Antibody substitutions against a RelE/ParE family toxin

The target is a type II toxin-antitoxin system RelE/ParE family toxin from Oscillospiraceae: MKYNVVFEQLAENDLTDIFEYICNKLHEPETAVRIYRSLKKDILSLETMPFRFALLEEKPYKSMGVRCIAIENYTAFYIPDNNTKTVHILRVLYNRRDWQAIL

The starting antibody Fv, numbered sequentially along each chain, is: VH: EVQLVESGAEVVKPGASVKMSCKASGYTFTNHNMHWIKQTPGQGLEWIGAIRPIFDITSYTQKFKVKATLTSDKSSSTAYMQLSSLTSEDSAVYFCARPKNQLSGSLDYWGQGTSVTVSS VL: DIVMTQSPASLTVSLGQRATISCRASKSLNDSIIQYLHWYQQRPGQPPKLLIYLVSWLHSGVPARFNGSGSGTDFTLNIHPVEEEDAATYYCQHLNYYPVTFGSGTKLEIK

Co-folded model of the target and the binder:
Amino acid sequence: MKYNVVFEQLAENDLTDIFEYICNKLHEPETAVRIYRSLKKDILSLETMPFRFALLEEKPYKSMGVRCIAIENYTAFYIPDNNTKTVHILRVLYNRRDWQAIL
Amino acid sequence: EVQLVESGAEVVKPGASVKMSCKASGYTFTNHNMHWIKQTPGQGLEWIGAIRPIFDITSYTQKFKVKATLTSDKSSSTAYMQLSSLTSEDSAVYFCARPKNQLSGSLDYWGQGTSVTVSS
Amino acid sequence: DIVMTQSPASLTVSLGQRATISCRASKSLNDSIIQYLHWYQQRPGQPPKLLIYLVSWLHSGVPARFNGSGSGTDFTLNIHPVEEEDAATYYCQHLNYYPVTFGSGTKLEIK
Repeated sequence: MKYNVVFEQLAENDLTDIFEYICNKLHEPETAVRIYRSLKKDILSLETMPFRFALLEEKPYKSMGVRCIAIENYTAFYIPDNNTKTVHILRVLYNRRDWQAIL
Repeated sequence: EVQLVESGAEVVKPGASVKMSCKASGYTFTNHNMHWIKQTPGQGLEWIGAIRPIFDITSYTQKFKVKATLTSDKSSSTAYMQLSSLTSEDSAVYFCARPKNQLSGSLDYWGQGTSVTVSS
Repeated sequence: DIVMTQSPASLTVSLGQRATISCRASKSLNDSIIQYLHWYQQRPGQPPKLLIYLVSWLHSGVPARFNGSGSGTDFTLNIHPVEEEDAATYYCQHLNYYPVTFGSGTKLEIK
């Protein structure tokens, strides 16, 4: 069963910010392209078995069905909706070992 | 305990610039964005923009894109806002605020506010 | 930009009664599966404080007499029973789209 993976506006903004940071502020355009492609590829893998990762532990997010997938130094937060067969990508945030502390 | 302490009140002349600070403590500074909000006397709240200290990336409301400059110093856990070319319309209280997390974006801690008065 | 309209601009409520404050977004917040709609309380001479986040979730330490609800364009903050310490101005805020915008504010007075 395949789910439709949909990036919400805040997630698109996050991806753009990550790309521009690496490309323009770190002056590493080849790395920016590689990271962007890696993020997209791994997030799109959620089209299959999107419930395989655990729910976030904190109350509002757990009850909303928010899960996350770790990709390199980033974490993508998402909600799979079995009724619409859609995976909603909420945010893509930098993960520096303390990502759980920022939730 | 999380605490945001802003710099003191400023009385300045039209055309000048002012730079205010927001010193953070009680949490890892780079884990949270810092937002800046303008409150005119007796009026509502107006979002100026935010800085992401981990990436040193800024976002602004279009109205403030030229007026305000947001910076941060990770070593001192301090965020800064500079306002340029001041006019009487810039007289306000300016808050820094920390989001609960970037996922929800709700602002769970606020500084005490910096009052700026622009007088001729 | 999304305009957040609050009503009423001010209200006076007797101690122990219900205060109802409305917030309307100029664009539906249902475009996202999460509605990033938050409520703040600002007592005179103080900075705002977070009350409710994500429409209906109480921030830590907020009494259960505060209740948030709504969806789409229409959101409501209810305070019941109203206590003297609730005299303040209340703001809604969205974060669904840039720029972030606040509601116009509602001043609550206790008689």

All structures and outcomes here are computed predictions, unverified by experiment.

Does the mutant heavy I57→Y + light I33→Y bind more strongly or more weakly than the starting design, the first template?

Prediction: Neither; about equal, so the template stays. Heavy Y57 in CDR-H2 adds a hydrogen bond to target D17, and light Y33 in CDR-L1 keeps isoleucine's contacts while reaching target D81. Hydrogen bonds to target K25 and L103 disappear elsewhere, perhaps cancelling the gains.

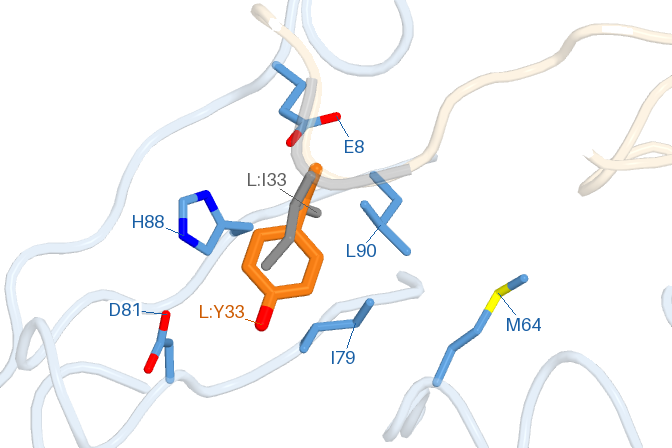
Light I33→Y near target E8, I79, D81 and H88, with the old side chain gray, the new one orange and target residues blue. Here and below, any dashes link polar atoms that lie close in one sampled model; some don't hold up in repeat predictions, and the text doesn't count them.

Is light I33→E + light L95→I affinity-enhancing, affinity-reducing or neutral?

Prediction: Affinity-reducing. Light E33 gains a hydrogen bond to target H88 but gives up isoleucine's packing against I79 and brings a negative charge near D81, probably a poor trade. Light position 95 in CDR-L3 only grazes target L10 with either residue.

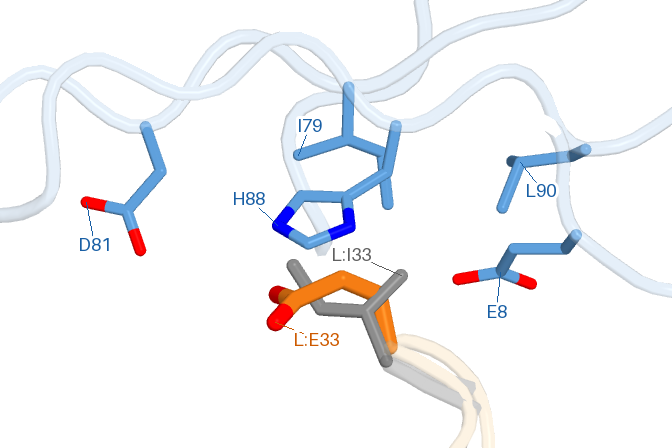
Light I33→E with target E8, I79, D81 and H88.

What does heavy N101→E + light I34→V do to the interaction?

Prediction: It tightens the interaction, and this mutant becomes the template. Heavy E101 in CDR-H3 keeps the hydrogen bond to target Y61 and now lies against its ring, though it leaves target L103 and approaches the like-charged E58. Heavy S104 gains a backbone hydrogen bond to Y61. The smaller light V34 retains target M64 and L90 but loses I79. A better fit around Y61 may be responsible, but neither substitution is tested alone.

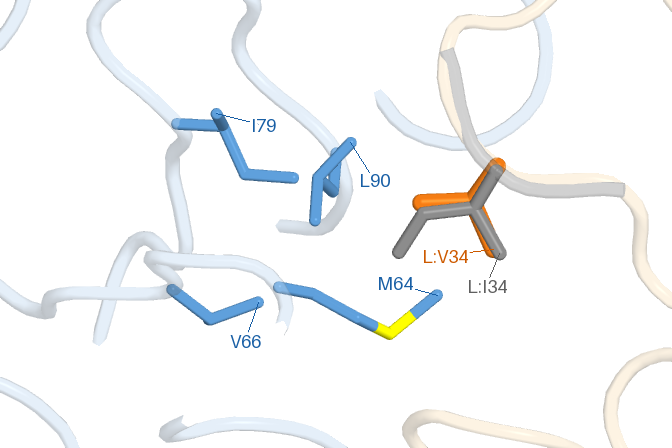
Light I34→V with target M64, V66, I79 and L90.

Is binding stronger or weaker with heavy Q102→I + light Y36→V?

Prediction: Weaker. Heavy I102 preserves the backbone hydrogen bond to target R91 and the contact with L93, and adds packing against R91. Light V36 no longer reaches target L10 as tyrosine does, and heavy I54 loses target R96. These losses plausibly outweigh the gain.

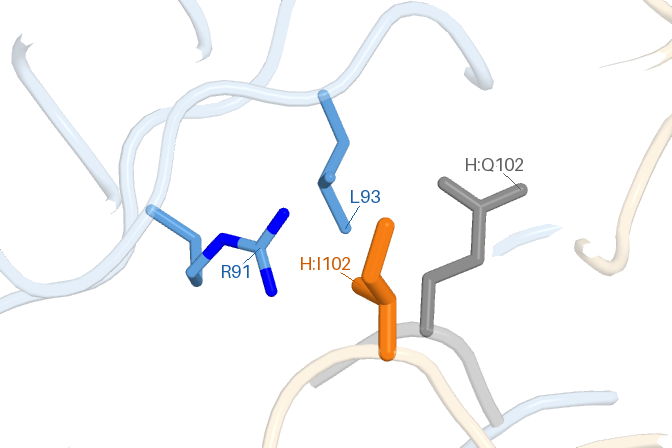
Heavy Q102→I beside target R91 and L93.

How should heavy I57→V + heavy L103→D be classified?

Prediction: Strongly affinity-reducing, with no reliable binding pose from which to read new contacts. In the template, heavy I57 rests on target D17 and Y21, while heavy L103 nestles against Y61, F77 and R91. Putting a charged aspartate against those aromatic rings is likely costly, though the shorter valine may contribute.

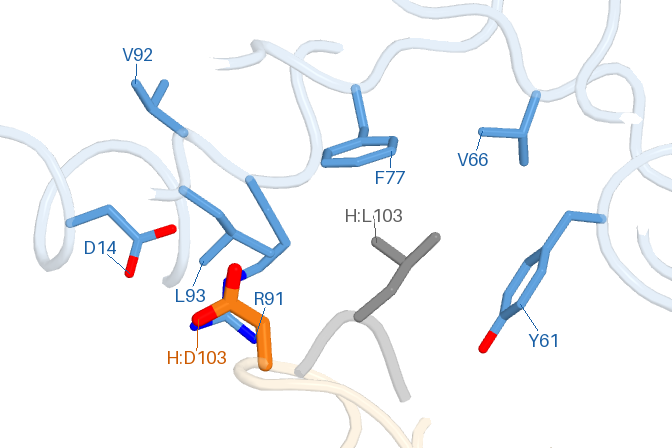
Heavy L103→D, overlaid on the template's pose, with target Y61, F77 and R91.

What happens to the interaction with heavy R52→Y + light Y36→F?

Prediction: It loosens. Heavy R52 in CDR-H2 forms salt bridges with target D14 and D17, despite lying near the positive R91. Tyrosine gives these up and leans on target Y94 instead. Light F36 still touches target L10, so the lost charge pairing is the likelier cause.

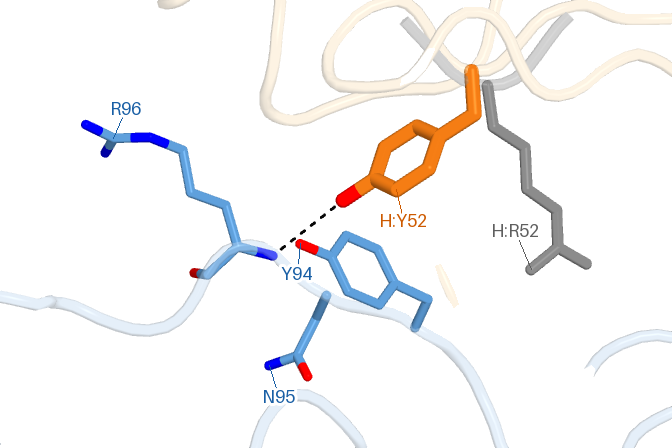
Heavy R52→Y near target Y94, N95 and R96, with the template overlaid on the new pose.

Does heavy L103→H + heavy S104→G make binding stronger or weaker?

Prediction: Much weaker, and the antibody cannot be placed with confidence. Histidine is more polar than the leucine lying against target Y61 and F77. Heavy S104 bonds to Y61 through a backbone hydrogen bond, which glycine could in principle keep, but its flexibility may unsettle CDR-H3.

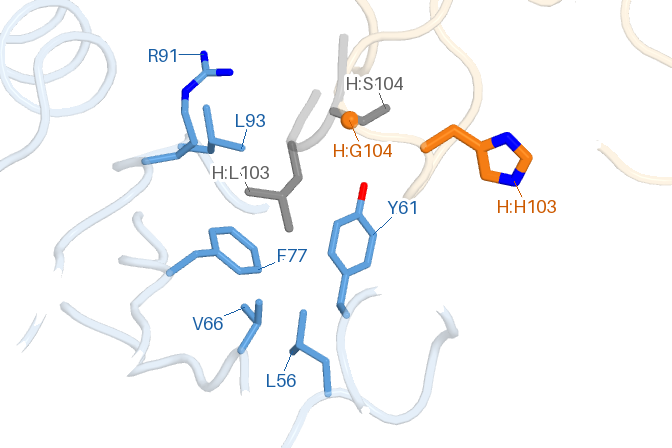
Heavy L103→H + heavy S104→G, overlaid on the template's pose, with target Y61, F77 and R91.

Is light S32→V + light I33→E enhancing, reducing or neutral for affinity?

Prediction: Strongly affinity-reducing. Light V32 touches target E8 but lacks the hydroxyl with which serine hydrogen-bonds to it. Light E33 again bonds to target H88 and sits near the negative D81, this time retaining I79. The lost serine bond and the charge repulsion probably compound each other.

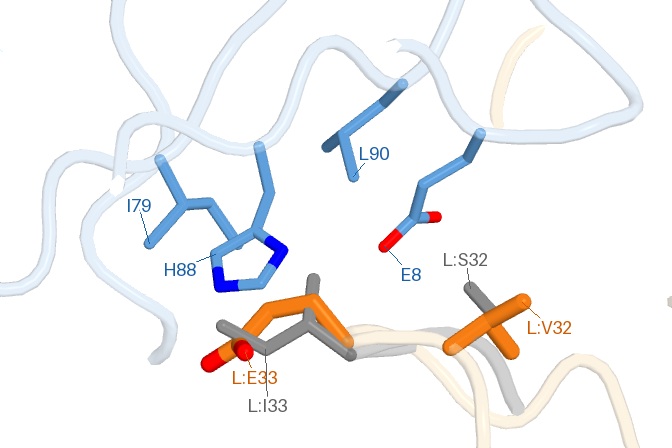
Light S32→V + light I33→E with target E8, I79 and H88.

What does heavy T30→R + light S32→G do to the interaction?

Prediction: It loosens the interaction greatly. Heavy T30 in CDR-H1 only brushes target R96, and arginine finds no stable partner. Light G32 loses the hydrogen bond to target E8, and light I33 loses its backbone bond to E8 too. Contacts with target R96 and S63 also fade. Serine may both bind E8 and hold its loop in position.

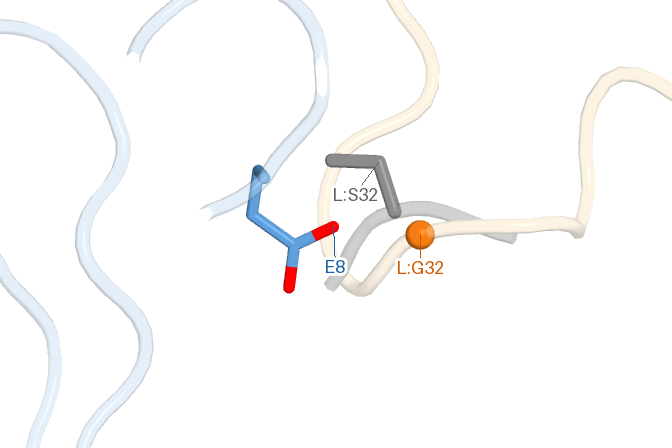
Light S32→G beside target E8.

Is the mutant light I33→R + light W57→K a stronger or weaker binder?

Prediction: Weaker. Light R33 keeps isoleucine's contacts but forms no salt bridge with target D81, and light S32 loses its bond to E8. In CDR-L2, light W57 spans target K59, P60 and S63, whereas lysine reaches only P60. Losing the broad ring probably accounts for part of the drop.

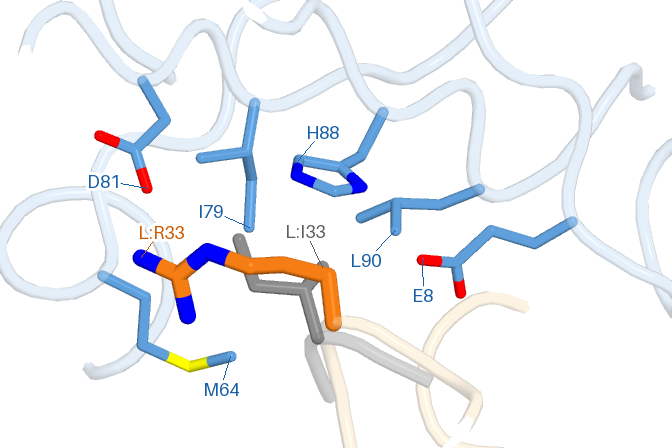
Light I33→R with target E8, I79, D81 and H88.

Which affinity class fits light I33→V + light V34→S?

Prediction: Strongly affinity-reducing, with no dependable pose. In the template, these neighbours cover target I79, H88, M64 and L90. Shortening one and making the other polar presumably leaves this largely hydrophobic patch poorly covered.

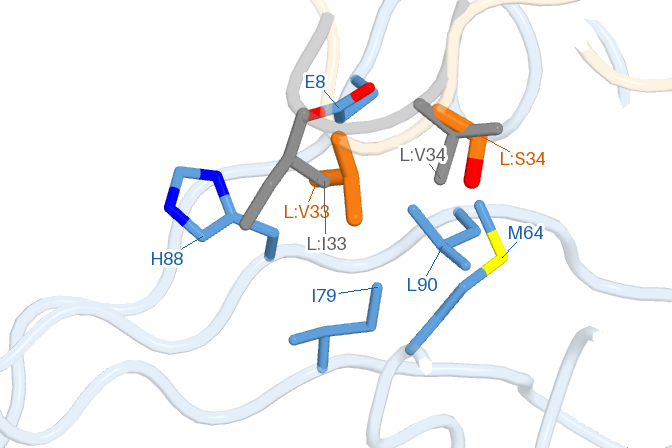
Light I33→V + light V34→S, overlaid on the template's pose, with target M64, I79, H88 and L90.

How does heavy E101→D + light Y98→R affect the interaction?

Prediction: It tightens the interaction, giving a new template. The shorter heavy D101 keeps its hold on target Y61, touches target L103 and no longer crowds E58. In CDR-L3, light Y98 only skims target N13, whereas arginine rests against it and forms a salt bridge with D17. Meanwhile heavy R52 loses its bridges to D14 and D17, along with its closeness to R91. Better charge placement may explain the gain, and either substitution could contribute.

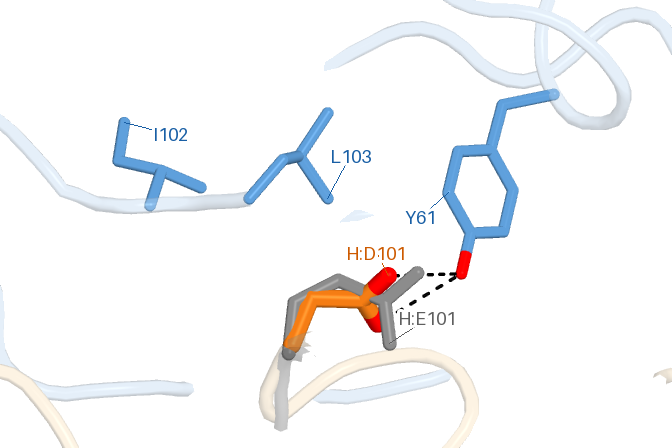
Heavy E101→D with target Y61, I102 and L103.

Is binding stronger or weaker after heavy L103→F + light R98→Q?

Prediction: Weaker. Heavy F103 keeps leucine's contacts, extends to target V66, L90 and W99, and adds a backbone hydrogen bond to R91. However, neutral light Q98 loses the D17 salt bridge and most of the N13 contact, and heavy S104 loses its bond to Y61. The extra packing apparently cannot compensate, though phenylalanine's own effect is unresolved.

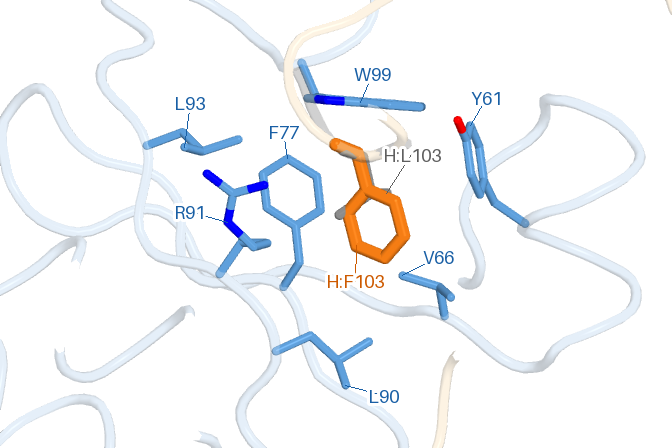
Heavy L103→F among target Y61, V66, F77, L90, R91 and W99.

Does heavy N31→D + heavy G105→V enhance affinity, reduce it or leave it alone?

Prediction: It is neutral, so the template stays. Heavy N31 only grazes target W99; aspartate touches target I102 but lies near the like-charged D98. Heavy V105 just reaches target R91, where glycine has no steady contact. Both positions seem peripheral.

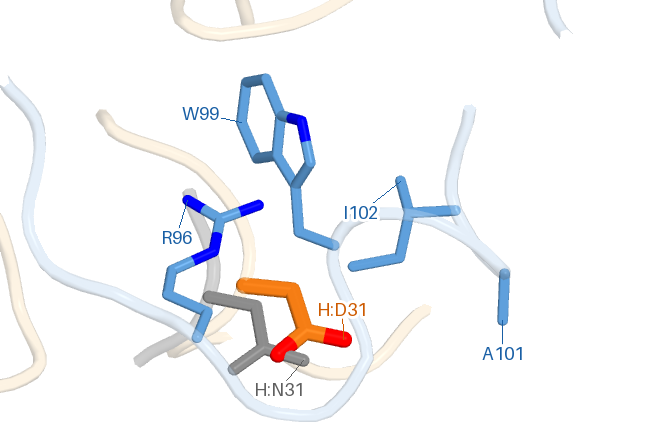
Heavy N31→D near target R96, W99 and I102.

What does heavy Q102→L + light L54→G do to the interaction?

Prediction: It loosens the interaction greatly. Heavy L102 keeps glutamine's contacts with target R91 and L93, but glycine strips away the packing of light L54 in CDR-L2 against target P60 and Y61. That gap is the likelier cause, and a new salt bridge between heavy K100 and target E58 does not make up for it.

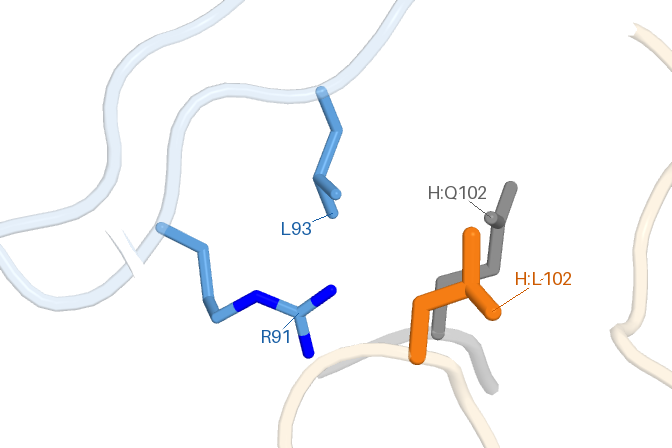
Heavy Q102→L beside target R91 and L93.

The best design carries heavy N101→D + light I34→V + light Y98→R. It has a confidently modelled interface and is predicted to bind far more strongly than the start: VH: EVQLVESGAEVVKPGASVKMSCKASGYTFTNHNMHWIKQTPGQGLEWIGAIRPIFDITSYTQKFKVKATLTSDKSSSTAYMQLSSLTSEDSAVYFCARPKDQLSGSLDYWGQGTSVTVSS VL: DIVMTQSPASLTVSLGQRATISCRASKSLNDSIVQYLHWYQQRPGQPPKLLIYLVSWLHSGVPARFNGSGSGTDFTLNIHPVEEEDAATYYCQHLNYRPVTFGSGTKLEIK

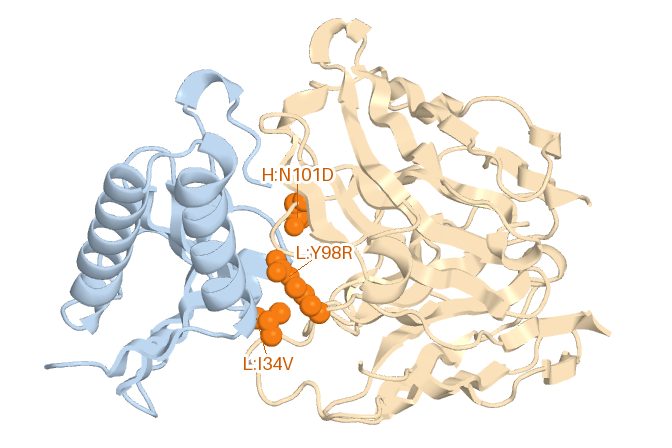
The final complex, with the target pale blue, the antibody pale orange and side chains that differ from the start as orange spheres.

What does this target want from a binder?

The predictions favor surrounding target Y61 with an acidic hydrogen-bonding residue at heavy 101, leucine at heavy 103, serine at heavy 104 and leucine at light 54. They favor serine at light 32 for target E8, hydrophobic residues at light 33 and 34 for the patch around I79 and L90, and aromatic rings at light 36 and 57 for L10 and P60. Target D17 appears to want an arginine partner, supplied by light 98 in the best design. Glutamine remains the choice at heavy 102, while heavy I54, F55 and I57 cover target Y94 and Y21.

They disfavor polar or charged residues at heavy 103, charge at light 33, serine at light 34, loss of the light 32 hydroxyl and removal of the light 54 side chain. Because the substitutions come in pairs, each of these preferences is an inference.